# Swapping residues in an antibody Fv against a cell wall hydrolase

The target is a cell wall hydrolase from Pseudomonadota, possibly just one domain of it.

Target sequence: MTIDTEILRYRMGISAALMCLALNIYNEARGEVLGGQQAVALVTMNRAGWEPKRVCEEVHRPGQFSWTTGKQGPPKEKEAWDLALEVARDVMNRRVPDFTDGATFFHAKRVRPKWRHTEQYVMTLGSHLFYKSSNK

Starting Fv, with VH and VL each numbered sequentially: VH: EVTLKESGPALVKPTQTLTLTCTFSGFSLSLDTGSVGWIRQPPGKALEWLANIARFDTKEYNPSLKNRLTISKDTSKNQVVLTMTNMDPVDTATYYCARERVFGYKVWGQGTMVTVSS VL: DIQMTQSPSSLSASVGDRVTITCLASEDIEGMLAWYQQKPGKAPKLLIYAADSLQSGVPSRFSGSGSGTDYTLTISSLQPEDFATYYCQQSKGHTYTFGGGTKVEIK

Predicted starting complex, target first:
Amino acid sequence: MTIDTEILRYRMGISAALMCLALNIYNEARGEVLGGQQAVALVTMNRAGWEPKRVCEEVHRPGQFSWTTGKQGPPKEKEAWDLALEVARDVMNRRVPDFTDGATFFHAKRVRPKWRHTEQYVMTLGSHLFYKSSNK
Amino acid sequence: EVTLKESGPALVKPTQTLTLTCTFSGFSLSLDTGSVGWIRQPPGKALEWLANIARFDTKEYNPSLKNRLTISKDTSKNQVVLTMTNMDPVDTATYYCARERVFGYKVWGQGTMVTVSS
Amino acid sequence: DIQMTQSPSSLSASVGDRVTITCLASEDIEGMLAWYQQKPGKAPKLLIYAADSLQSGVPSRFSGSGSGTDYTLTISSLQPEDFATYYCQQSKGHTYTFGGGTKVEIK
């Protein structure tokens, strides 16, 4: 957990896992259709093996999410932040079924990662494409 | 604008089943986040949460009342229905439906008073 | 199941007083707590969501604080329209438990 996340958690009174998940939704998917925000949360939880203690580790793993390397202040768009918190709570509580079928990758439409050719496409939601591992 | 309104009988006899309908507008339980909940309040007493239902038909019930409660939705009619079996005079209360968003019931219906007596 | 213990059950106060109401949760609810105001014959009205976020249209004299198991609603300067019953409510996990209420009366 980064120093910025700990400061925000202390000030807001929420758990580290909930904070890390909500920040990832906010930074990666704010403004997306609801399904896209849910899918980003689902991918994050799938990577974390649905263990809350691993959520912050997965969000901050080097090279995974570019927003984690910037000097990000607290979320400034209140409605978008409220929605990110709500989506994070609902996904962590299993209130949203994993409609991504175990997806662990996503990218924005404008980005062309090489792995898009080797991983299994699942769906597009808003401006993001979602994939699951091709490893059998 | 989000609105909700409760409807159902004002008087129910002991042992009968209560069916309450919440008709809402301004959001969709097939497309939107959040949930619709039912909360009751006996005269002069505290609020008691009963049940919630959300988009993916995710249902949550007060554990002390779970065996008596059924919540369902009809998204084509913008309705949520609560059924409570084996009514008793202690179940006399005002029943509210409310829209839950972001850790709070942000919009409430006006409530409907249900009296259980012979 | 998460229990919410609200205190005091009632209090008397004068216009202009600072009023503090507390809620204790039986386990860490991670800030998933709301505060409501209810006047006789009316539906409850949301004041605070997510422990410390002020609902739109609610006067700034209302504030929420706390974390973990301990939460507080504060009215910085009580107004005549604030005489009402106040409830807390948690939304962690799969239940939505209300506190027992605090009636704020004219002294």

All structures and effects on binding here are computed predictions, not measurements.

## 1. VH T33->W and VH F103->Y

VH T33 rests against target L34, L83 and E86 and hydrogen-bonds to E86, while VH F103 lies on target L85 and R89. Checked in silico, the pair looks like a large downgrade. The model cannot place this variant reliably. Tryptophan may be too bulky here, but either swap could be responsible.

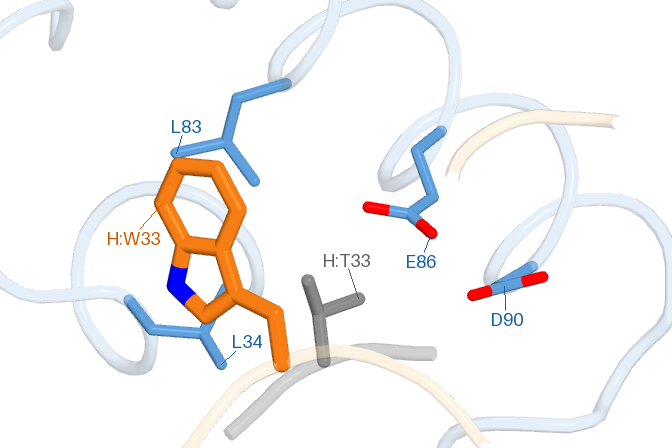
VH T33->W laid onto the earlier pose near target L34, L83, E86 and D90, with the old side chain gray, the new orange and the target blue. The close-ups each come from a single predicted structure, whose polar contacts are dashed; the text goes by what most predictions agree on, which may be fewer bonds.

## 2. VL S91->Y

VL S91 only grazes target R89 and R95. The predicted outcome is a large loss of binding. No dependable pose emerges, so the reason is a guess: an aromatic ring may not fit where serine does.

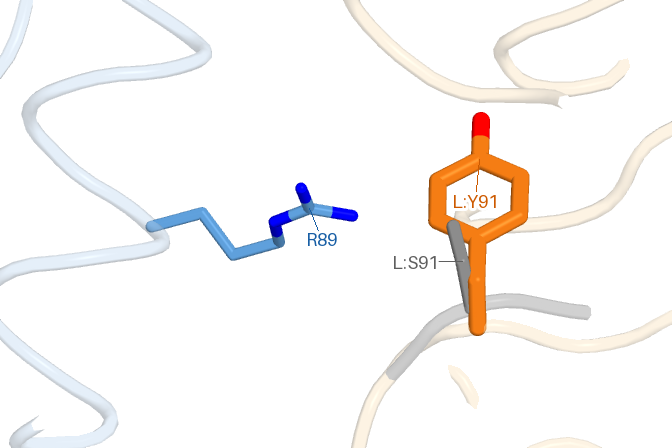
VL S91->Y beside target R89.

## 3. VH A54->R

VH A54, in CDR-H2, makes no lasting contact with the target. All told, this variant is predicted to bind more strongly, and it becomes the running best. The arginine forms a salt bridge with target D90 and lies against R95, while VH T33 loses its hydrogen bond to target E86. Reaching the surface apparently outweighs the nearby positive charges of target R89 and R95.

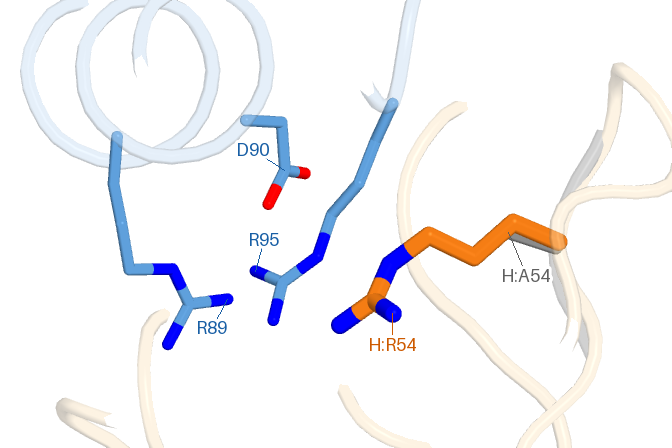
VH A54->R with target R89, D90 and R95.

## 4. VH F56->Y and VH F103->L

VH F56 covers target V96, P97 and F99, and VH F103 meets target L85, E86 and R89. The computed binding call is about level with the running best, so neither swap is kept. Tyrosine retains the packing and adds a hydrogen bond to target Q38, while leucine still reaches target L85 and R89. Both seem to preserve enough nonpolar contact.

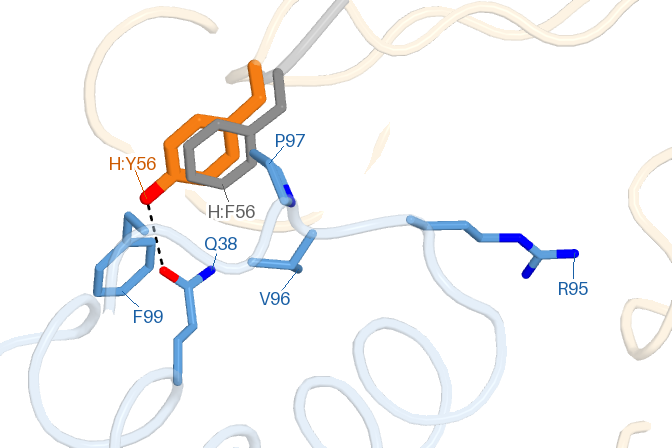
VH F56->Y with target Q38, V96, P97 and F99.

## 5. VH R54->Y

VH R54 pairs with target D90 and leans on R95. Checked in silico, the swap looks like a wash, and arginine stays. Tyrosine gives up the salt bridge but packs against target R95 and hydrogen-bonds to it. This suggests that reach matters more here than positive charge.

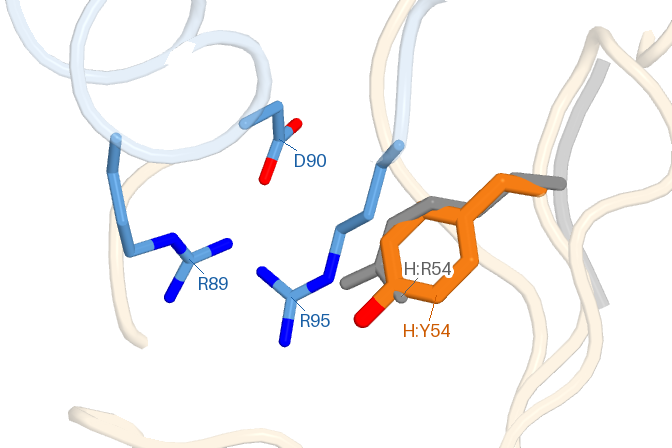
VH R54->Y with target R89, D90 and R95.

## 6. VH D32->L and VH V102->R

VH D32 brushes target L34. VH V102 sits against target D82, and its backbone hydrogen-bonds to target E86. The predicted outcome is a large loss of binding, and both swaps are dropped. Arginine gains a salt bridge to target D82 and leucine remains peripheral, but VH T33 and VH R101 stop packing against target E86. That disturbance may cost more than the new charge pair provides.

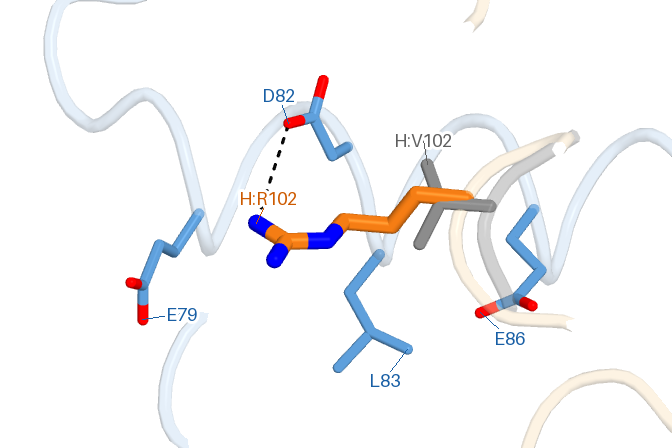
VH V102->R with target E79, D82, L83 and E86.

## 7. VL G93->S

VL G93, in CDR-L3, makes a backbone hydrogen bond to target R95. All told, the variant is expected to bind about the same, so glycine stays. Serine loses the bond and scarcely meets target R95, suggesting that this contact is dispensable.

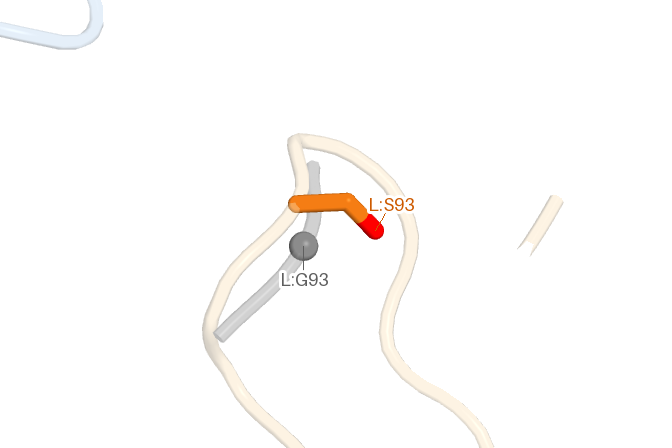
VL G93->S, with no target residue close enough to draw.

## 8. VH R55->Q and VH T58->V

In CDR-H2, VH R55 skims target L34 and Q38, while VH T58 touches target R95 and hydrogen-bonds to its backbone. The computed binding call is an improvement, and both swaps join the running best. Glutamine hydrogen-bonds to target Q38, which VH F56 now also touches. Valine keeps the packing against target R95 without the bond. A closer fit around target Q38 may explain the gain, though neither swap is tested alone.

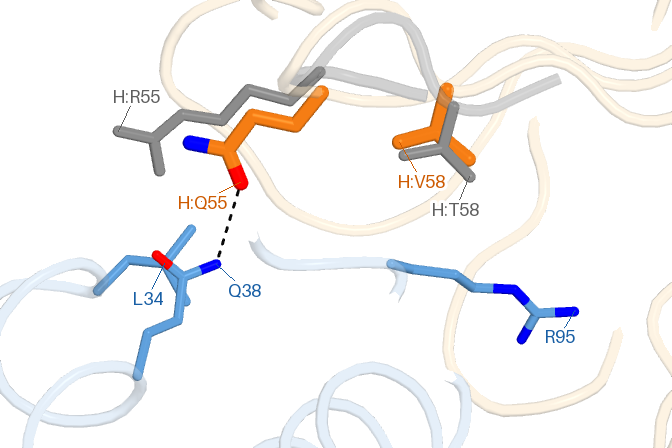
VH R55->Q and VH T58->V with target L34, Q38 and R95.

## 9. VH V58->I and VL E30->R

VH V58 rests on target R95, and VL E30 hydrogen-bonds to both the backbone and side chain of target S15. Checked in silico, the pair looks like a large downgrade and is discarded. The variant has no trustworthy pose. Arginine cannot replace glutamate as a hydrogen-bond acceptor, which is a plausible cause, but the larger isoleucine could also contribute.

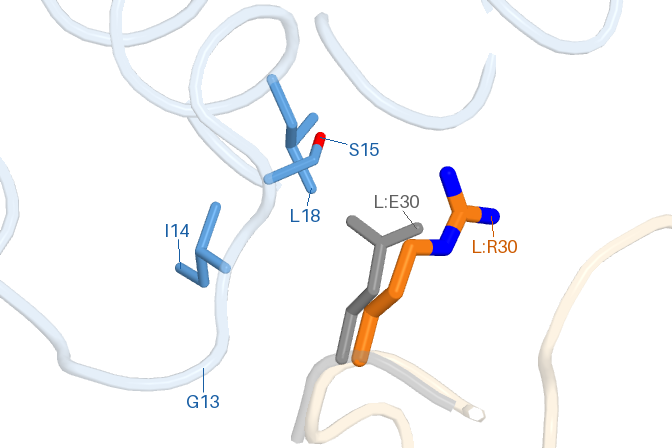
VL E30->R laid onto the earlier pose near target G13, I14, S15 and L18.

## 10. VH F56->Y and VH F103->V

VH F56 contacts target Q38, V96, P97 and F99, and VH F103 spans target L85, E86 and R89. The predicted outcome is no real change in binding, so both phenylalanines stay. Tyrosine again bonds to target Q38 but loses F99, and valine reaches only target R89. New hydrogen bonds, from VH T33 to target D90 and from the VH V102 backbone to target R89, may compensate.

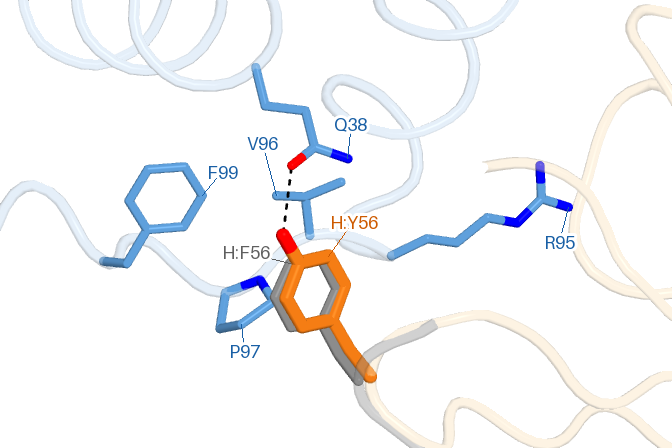
VH F56->Y with target Q38, R95, V96, P97 and F99.

## 11. VH D32->E and VL T95->V

VH D32 hardly reaches target L34, and VL T95 has no consistent target contact. All told, the variant is predicted to bind much as before and is set aside. Neither new residue engages the target any further, probably because both lie at the margins of the site.

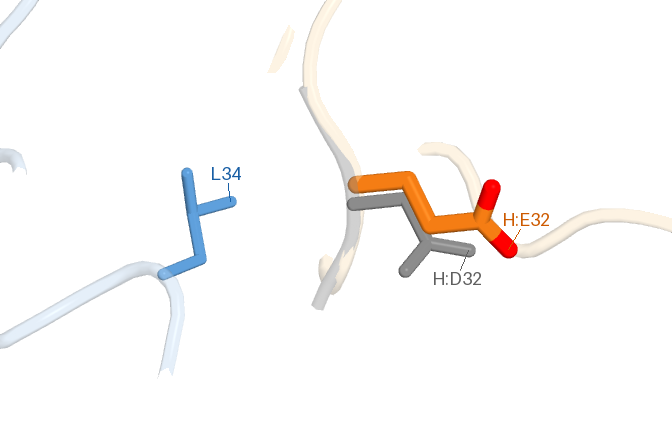
VH D32->E beside target L34.

## 12. VH R54->E and VL Y49->E

VH R54 engages target D90 and R95, while framework residue VL Y49 touches and hydrogen-bonds to target D82. The computed binding call is weaker than the running best, which stands. VH E54 makes only glancing contact with target R95, and VL E49 puts a negative charge beside target D82. Lost packing and repulsion are both likely costs, but they cannot be separated here.

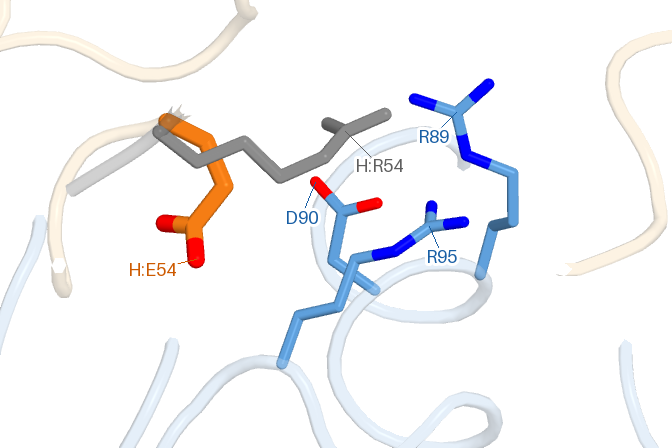
VH R54->E with target R89, D90 and R95.

## 13. VL A50->W

VL A50, in CDR-L2, lightly touches target R11. Checked in silico, the swap looks like a wash and is not kept. Tryptophan settles against target M12, I14 and L85, but VL E30 loses packing and a hydrogen bond with target S15. The new hydrophobic contact may simply offset that loss.

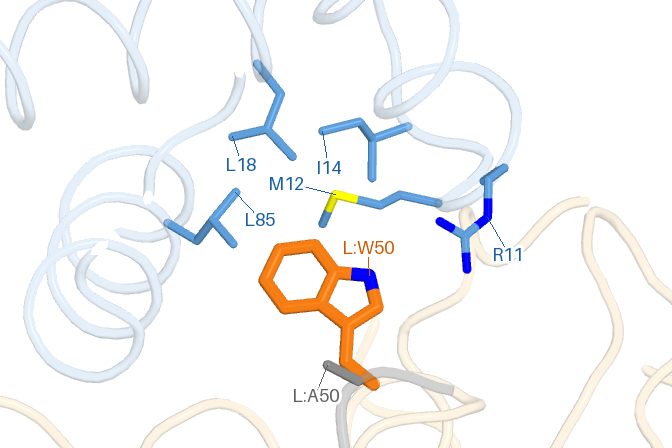
VL A50->W with target R11, M12, I14 and L85.

## 14. VH R54->F

VH R54 bridges to target D90 and lies along R95. The predicted outcome is no real change in binding, so arginine remains. Phenylalanine packs against both residues with neither a charge nor a hydrogen-bonding group. As with tyrosine, filling this space seems to be enough.

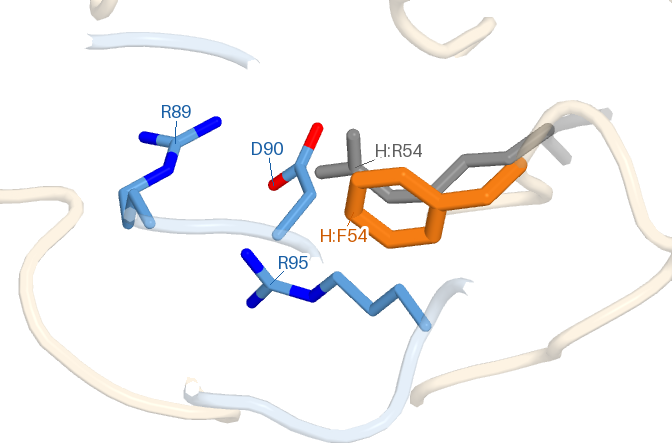
VH R54->F with target R89, D90 and R95.

## 15. VH F56->I and VL G93->D

VH F56 spreads across target Q38, V96, P97 and F99, and the VL G93 backbone bonds to target R95. All told, this variant is predicted to bind far more weakly and is dropped. Aspartate keeps the backbone bond, but isoleucine reaches only target V96. VH Q55 and VH V102 also lose their hydrogen bonds to target Q38 and E86. Losing the broad ring may loosen the fit, although the aspartate could share the blame.

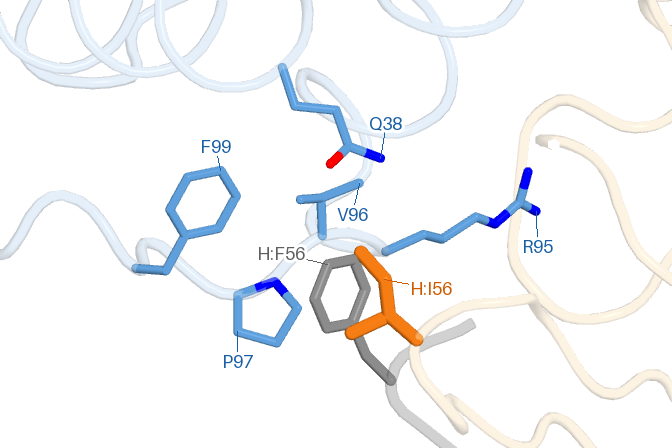
VH F56->I with target Q38, V96, P97 and F99.

## The final design and what the target wants

The overall best is variant 8, carrying VH A54->R, VH R55->Q and VH T58->V. It is predicted to bind far better than the starting Fv, with a confidently modelled interface.

Final sequence: VH: EVTLKESGPALVKPTQTLTLTCTFSGFSLSLDTGSVGWIRQPPGKALEWLANIRQFDVKEYNPSLKNRLTISKDTSKNQVVLTMTNMDPVDTATYYCARERVFGYKVWGQGTMVTVSS VL: DIQMTQSPSSLSASVGDRVTITCLASEDIEGMLAWYQQKPGKAPKLLIYAADSLQSGVPSRFSGSGSGTDYTLTISSLQPEDFATYYCQQSKGHTYTFGGGTKVEIK

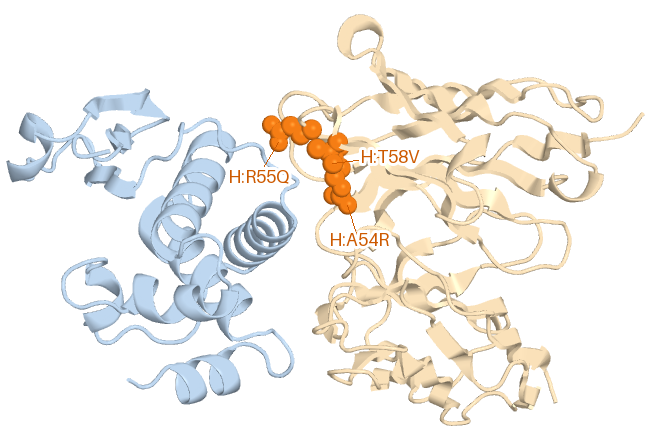
The final complex, with the target pale blue, the binder pale orange and side chains that differ from the start as orange spheres.

The predictions favor a CDR-H2 that covers the target loop from R95 to F99. VH 54 suits a large side chain that reaches target R95, with arginine, tyrosine and phenylalanine faring alike. VH 56 appears to want an aromatic ring, and glutamine at VH 55 with valine at VH 58 is favored as a pair.

Along the target helix, the best model pairs VH E100 with target R89 and VH R101 with target E86, supported by VH T33, VH V102 and VL Y49. VH 103 tolerates smaller hydrophobic residues, at least alongside VH Y56. At target S15, the model retains VL E30 as a hydrogen-bond acceptor.

The predictions argue most directly against tyrosine in place of the small serine at VL 91. On evidence from paired swaps only, they also caution against tryptophan at VH 33, arginine at VH 102 or VL 30, isoleucine at VH 56, and glutamate at VH 54 or VL 49.